# Design review: a minibinder against a predicted Eubacteriales methyltransferase

The starting design was a 63-residue minibinder that rested its second and third helices against a mostly helical site on the target, a predicted TPR-containing methyltransferase from Eubacteriales. All structures and binding effects described here came from computation rather than experiment.

Target sequence (possibly one domain of the protein): MLDMYLVEKEYKRNIKEAISNLKKNNFEVALDYIHKAMFRNDSSGEVHNLLGIYYEKKGDLNMAGKHYRAAWDLEPTFKAPMNNLQRITSYNYTRTEKYIEYGENFCRELINLDTRKLCINLQLK

Starting binder sequence: MTLEEMIARVERAIKNGRLFYGQMYLMPGIDEKDLDYIAALRADGENFKENKKEVLEILRKYL

Predicted complex (target, then binder):
């Protein structure tokens, strides 16, 4: 129980730092936090969404689309990646910060109740 | 453990059905864009055999 809590707290911190640095265009720092989060959860839709945003901001839309699709395939209830994918494949696409969906405060539902996480408790602590 | 030994362990794991592991980012000297690409391929399960070949080919560049 405590080890899962600490691992999830570290993961969420890395996600938060990755988002902050992506918004500031601190790409090297953002990528480092993204990779730290990937190390802790390599099936995360949140991490793949942030990799998609990283590559989109770097101008590599092919890699961005691959990661947005990966995020959606891994966690279909997490909507930000699909919205981002639809946005970058739109005829009238513009690379505008206000349209990027970072997926902040996503609360993952557990498939196995024995490993269930309480998102409210993790976020308040 | 050397990079060659790390890659050999990853190649064995990939042959057993896992295209990507977060621990792969610990391998020194691997271009992180290659690792990001590999991570995206793992989600496309419909093309597993082709994606497996591509992942192994990418990793062997470093040997």
């Amino acid at each position: 129980m405590l080890d899962m809590y600490l691992v999830e707290k570290e993961y969420k911190r890395n996600i938060k730092e990755a988002i902050s640095n992506l918004k500031k265009n601190n790409f090297e720092v953002a990528l480092d936090y993204i990779h730290k989060a990937m190390f802790r959860n390599d099936s995360s839709g949140e991490v793949h969404n942030l990799l998609g945003i990283y590559y989109e901001k770097k101008g590599d839309l092919n890699m961005a689309g691959k990661h947005y699709r990966a995020a959606w395939d891994l966690e279909p209830t997490f909507k930000a990646p699909m919205n981002n994918l639809q946005r970058i494949t739109s005829y009238n696409y513009t690379r505008t910060e206000k349209y990027i969906e970072y997926g902040e405060n996503f609360c993952r539902e557990l498939i196995n109740l024995d490993t269930r996480k309480l998102c409210i408790n993790l976020q308040l602590k | 453990m050397t990079l060659e030994e790390m890659i050999a362990r990853v190649e064995r794991a990939i042959k057993n059905g896992r295209l990507f592991y977060g621990q792969m980012y610990l391998m020194p000297g691997i271009d992180e864009k290659d690792l990001d690409y590999i991570a995206a391929l793992r989600a496309d399960g419909e093309n597993f055999k082709e994606n497996k070949k591509e992942v192994l080919e990418i990793l062997r560049k470093y040997l």

Binder helix 2 and the preceding loop lay against target H35, M38, F39 and D42. Helix 3 also reached target H35 and D42, along with S43, Y55, D60, M63, K66 and H67, and the following loop met target A70. Each mutant was compared with the current lead, initially this design.

## 1. K33E

K33E, in binder helix 3, was computed to be strongly unfavorable. The lysine had rested against target Y55 and M63 and formed a salt bridge with D60. With glutamate, no reliable bound arrangement was predicted, plausibly because the charge reversal turned attraction to D60 into repulsion.

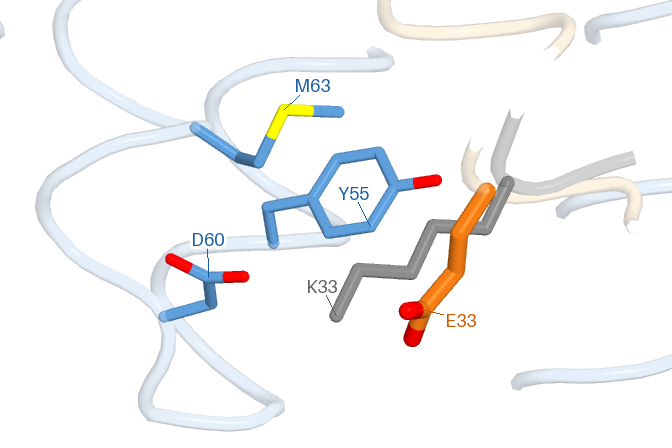
K33E beside target Y55, D60 and M63, with the old side chain gray, the new one orange and target residues blue. Each close-up shows one of several predicted models, with close polar atoms joined by dashes; the text follows the consensus of the predictions, so the two can differ.

## 2. D36Y

The helix 3 mutation D36Y was computed to be highly unfavorable. The aspartate had hydrogen-bonded to target H35 and Y55, packed against Y55 and made a backbone hydrogen bond to H67. The mutant could not be placed with confidence, suggesting that a bulky ring did not fit this polar network.

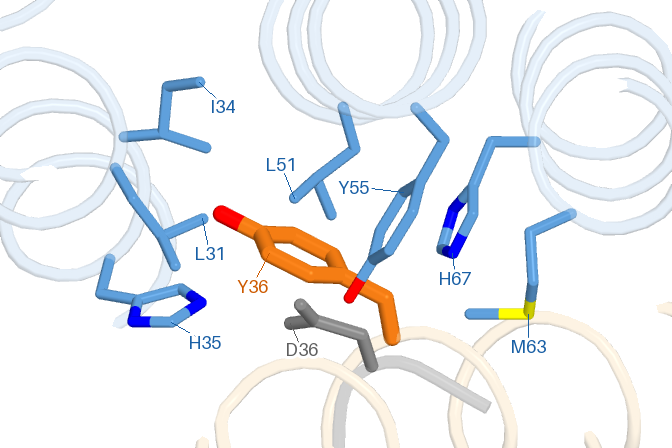
D36Y overlaid on the earlier design's pose, among target residues including H35, L51, Y55 and H67.

## 3. A39R

A39R was also computed to be very unfavorable, and the starting design remained the current lead. In helix 3, the alanine had only grazed target M38, H48 and H67. Arginine left the binding mode uncertain, so those light contacts may have marked a space too small for a long, charged side chain.

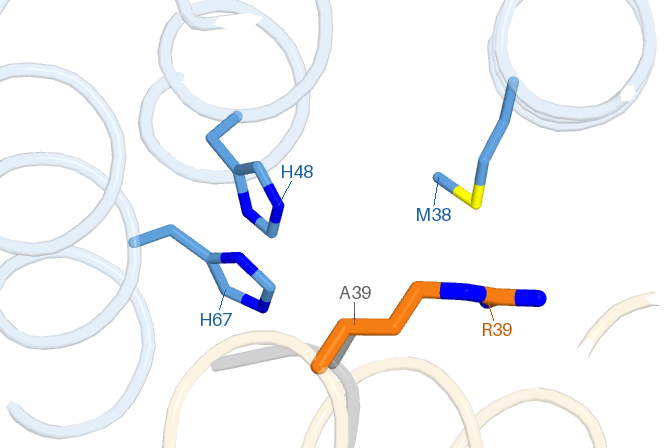
A39R beside target M38, H48 and H67.

## 4. A40S

A40S was computed to be favorable and became the current lead. Serine, like alanine, sat against target K66 and H67 from helix 3. Nearby, binder R42 exchanged its hydrogen bonds to target S43 and the D42 backbone for a salt bridge with D73, while binder A43 lost contact with target A70. A small hydroxyl group may have suited the polar surroundings, although the rearrangement could also have contributed.

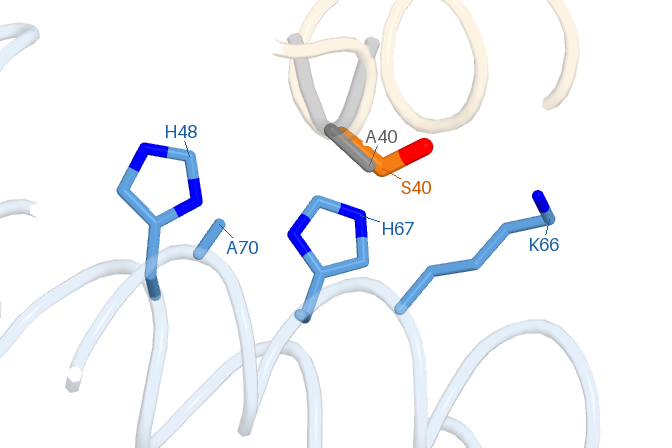
A40S with target H48, K66, H67 and A70.

## 5. K33R

The conservative mutation K33R was computed to be unfavorable and was not kept. Arginine preserved the salt bridge to target D60 and the packing against Y55, and added contact with M63. Elsewhere, binder Y21 gained a backbone hydrogen bond to target D42, but binder R18 lost its salt bridge to D42 and binder F20 left target M38. The larger side chain may have shifted the binder at that loop's expense.

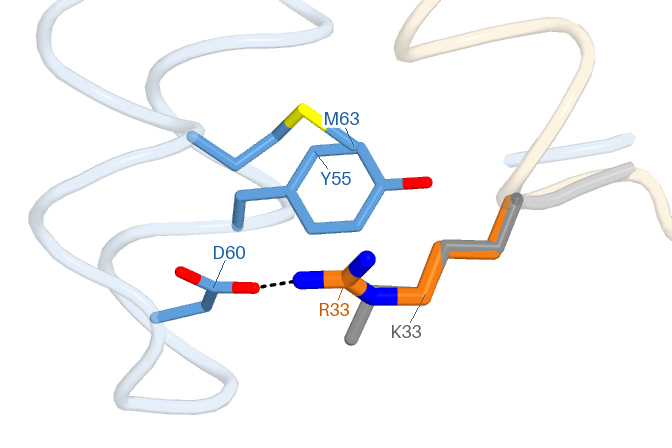
K33R beside target Y55, D60 and M63.

## 6. L26A

In helix 2, L26A was computed to be favorable, and it joined A40S in the current lead. Alanine still touched target F39, suggesting that leucine's bulk was unnecessary. Binder Y21 gained packing with target D42, as did binder D36 with target L51. Meanwhile, binder F20 lost target M38 and D42, and binder Q23 lost F39. The shorter side chain may have let the helices settle differently, but these mixed changes offered no clear cause.

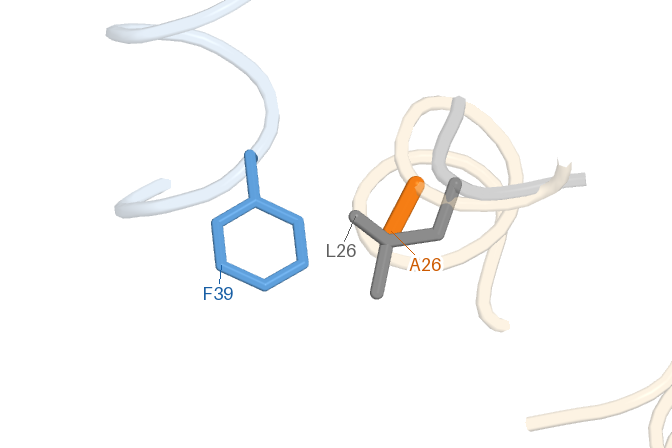
L26A next to target F39.

## 7. Y25M

The computed effect of Y25M, in helix 2, was strongly unfavorable. Tyrosine had spanned target H35 and M38, whereas methionine held only H35. Binder K33 gained contact with target M63, but the backbone hydrogen bond from binder G22 to target D42 disappeared, along with packing of binder A26 against target F39 and binder D36 against target L51. A flexible chain apparently could not support the surrounding interface as tyrosine had.

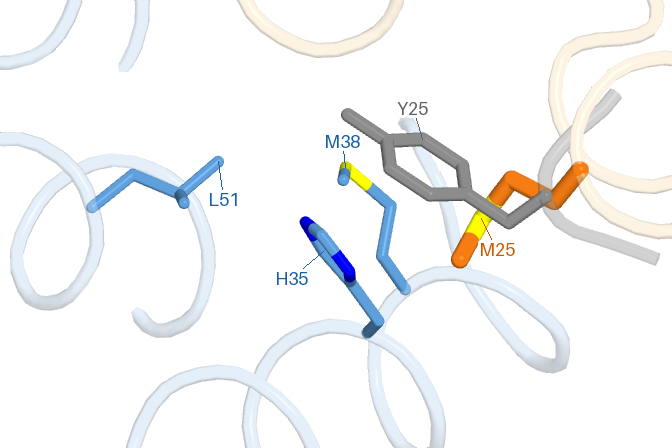
Y25M with target H35, M38 and L51.

## 8. D36Q

D36Q was computed to be markedly unfavorable. In the current lead, the aspartate hydrogen-bonded to target H35, Y55 and, through the backbone, H67, while lying against L51 and Y55. The mutant yielded no dependable model of the complex. Glutamine can also form hydrogen bonds, so aspartate's shorter reach, its charge or both probably mattered.

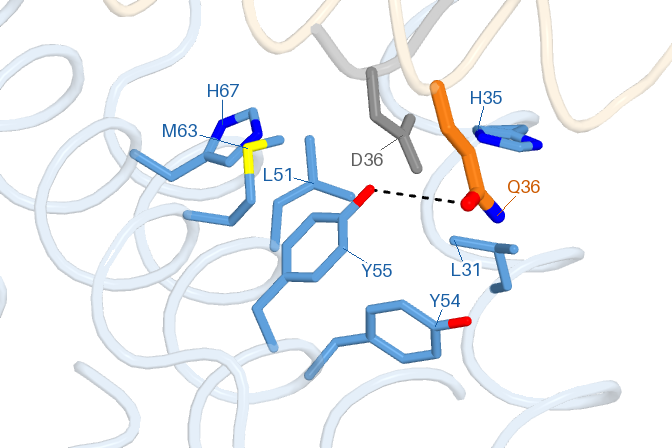
D36Q among target residues including H35, L51, Y55 and H67.

## 9. L41Q

L41Q, in helix 3, was computed to be favorable and was carried forward with A40S and L26A. Leucine had made no consistent target contact, and glutamine only brushed target K66. Binder F20 regained target M38 and D42, and binder Q23 regained F39, while binder Y21 lost its packing with D42. A polar residue may have suited this edge near a lysine, though the benefit could have been indirect.

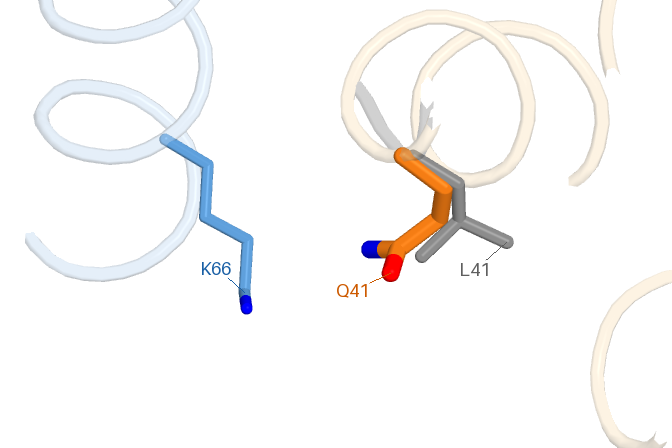
L41Q next to target K66.

## 10. Q23V

Q23V was computed to be unfavorable by a wide margin. The helix 2 glutamine had lain against target F39, and with valine the binder had no well-defined placement. Valine is shorter, branches close to the backbone and is less suited to helices, so it may have lost reach or disturbed the helix.

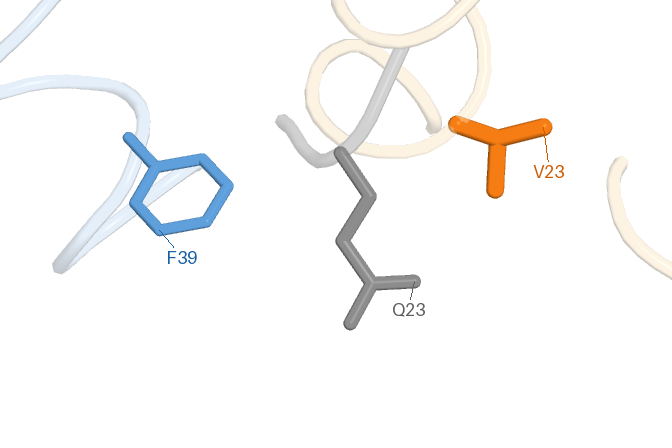
Q23V next to target F39.

## 11. D36V

For D36V, the computed outcome was highly unfavorable. Valine's side chain could not supply aspartate's hydrogen bonds to target H35 and Y55, and no trustworthy bound structure emerged. Together with the tyrosine and glutamine mutants, this suggested that the site needed a short, acidic group despite the nearby hydrophobic target L51.

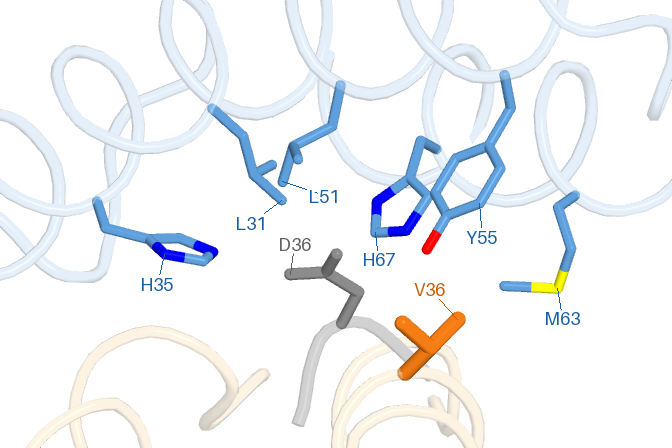
D36V among target residues including H35, L51, Y55 and H67.

## 12. S40G

S40G was computed to be very unfavorable. Serine's packing against target K66 and H67 dwindled to marginal contact with glycine. Removing the side chain probably left a gap and may also have loosened binder helix 3.

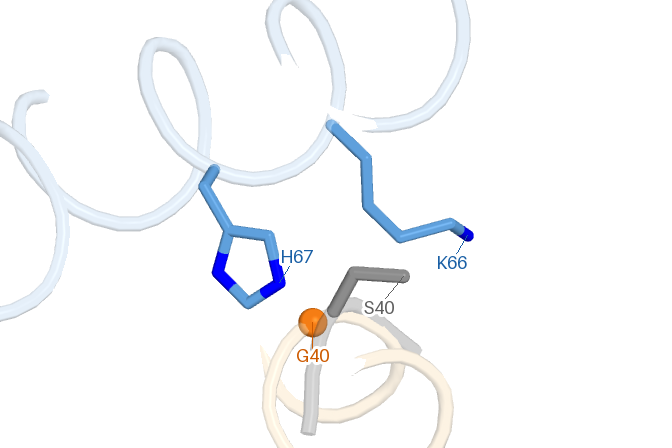
S40G beside target K66 and H67.

## 13. Y25H

Y25H, which exchanged one ring for another, was computed to be strongly unfavorable. Histidine kept the contacts with target H35 and M38, and binder Y21 gained a backbone hydrogen bond to target D42. However, binder R18, F20 and D36 lost their respective contacts with target D42, M38 and L51. As with methionine, the losses extended beyond the mutation, hinting that tyrosine's larger ring helped seat the binder.

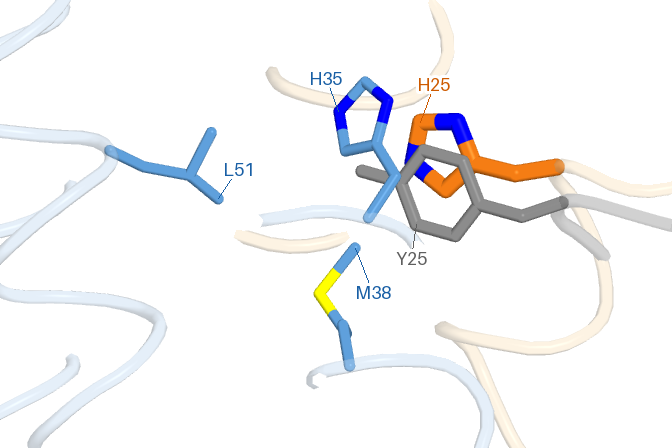
Y25H with target H35, M38 and L51.

## 14. S40D

A large unfavorable effect was computed for S40D. Serine had fitted against target K66 and H67, but aspartate gave no convincing bound position despite the neighboring positive charge. The space may have been too tight for a carboxylate, or shedding its water too costly.

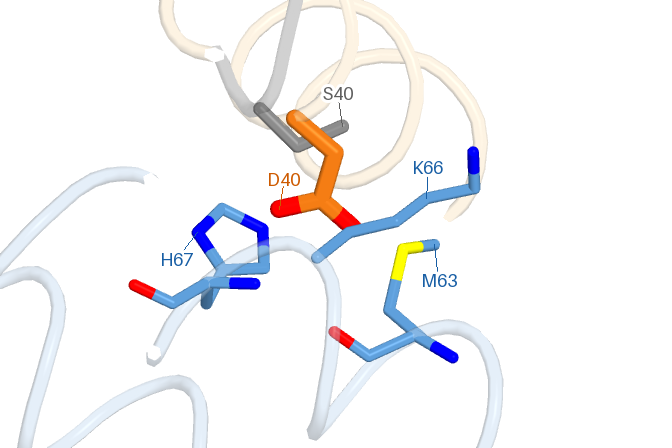
S40D overlaid on the earlier design's pose, with target M63, K66 and H67.

## 15. R18V

R18V, in the loop before binder helix 2, was computed to be sharply unfavorable. Arginine had formed a salt bridge with target D42, whereas valine made no lasting contact. Binder F20 also lost target M38. A new backbone hydrogen bond from binder Y21 to target D42 apparently could not replace the charge pair.

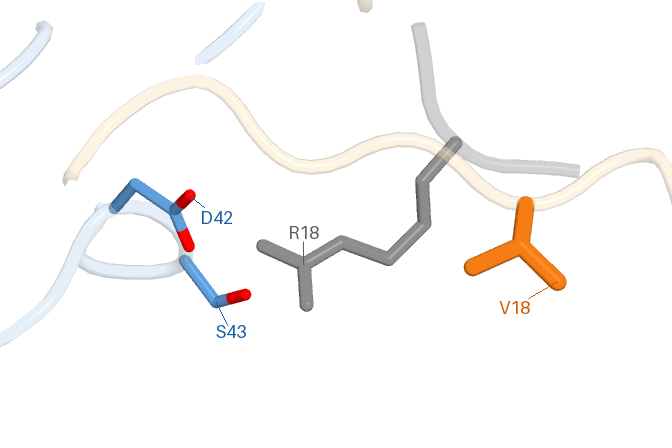
R18V near target D42 and S43.

## 16. Y37M

Y37M, in helix 3, was computed to be strongly unfavorable. Methionine retained tyrosine's contacts with target M63 and K66. Binder F20 lost target M38, and binder Y21 gained a backbone hydrogen bond to target D42. These changes did not readily explain so large an effect, though a flat ring may have covered the site better.

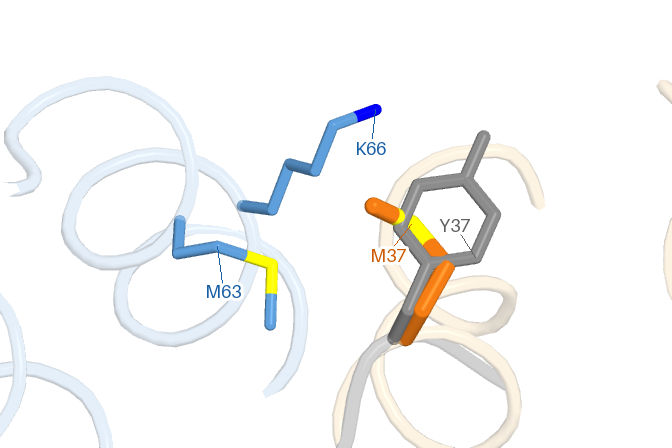
Y37M beside target M63 and K66.

## The resulting design and the target's preferences

The best design combined L26A, A40S and L41Q. It was computed to be far more favorable than the start, and its interface was predicted with confidence.

Final binder sequence: MTLEEMIARVERAIKNGRLFYGQMYAMPGIDEKDLDYIASQRADGENFKENKKEVLEILRKYL

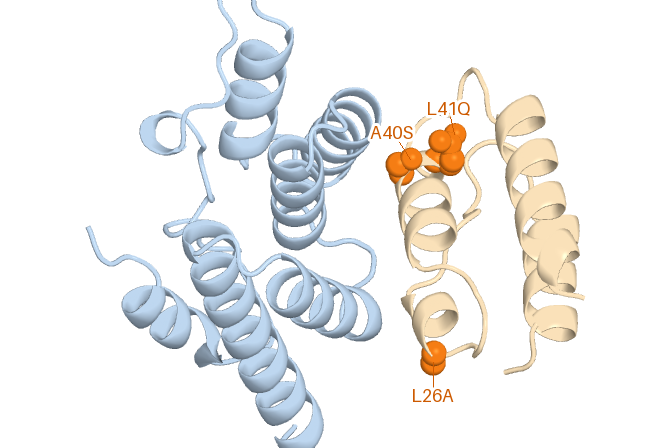
The final complex, with the target pale blue, the binder pale orange and the side chains changed by L26A, A40S and L41Q as orange spheres.

The predictions favored an interface built around binder D36, a short acid hydrogen-bonded to target H35 and Y55. Positive side chains met the target's acidic loop residues, with binder R18 at D42 and binder K33 at D60, where lysine was preferred to arginine. Tyrosine was favored at binder position 25, against target H35 and M38, and at position 37, against target M63 and K66. Target F39 was best served by binder Q23 and a small A26. Along binder helix 3, the preferred residues were a compact alanine at 39, a small polar serine at 40 and a polar glutamine at 41.

The predictions argued against replacing binder D36, reversing the charge at 33, putting valine at 18 or 23, crowding 39, or using glycine or aspartate at 40. They also disfavored the tested substitutes for binder Y25 and Y37, even those that touched the same target residues.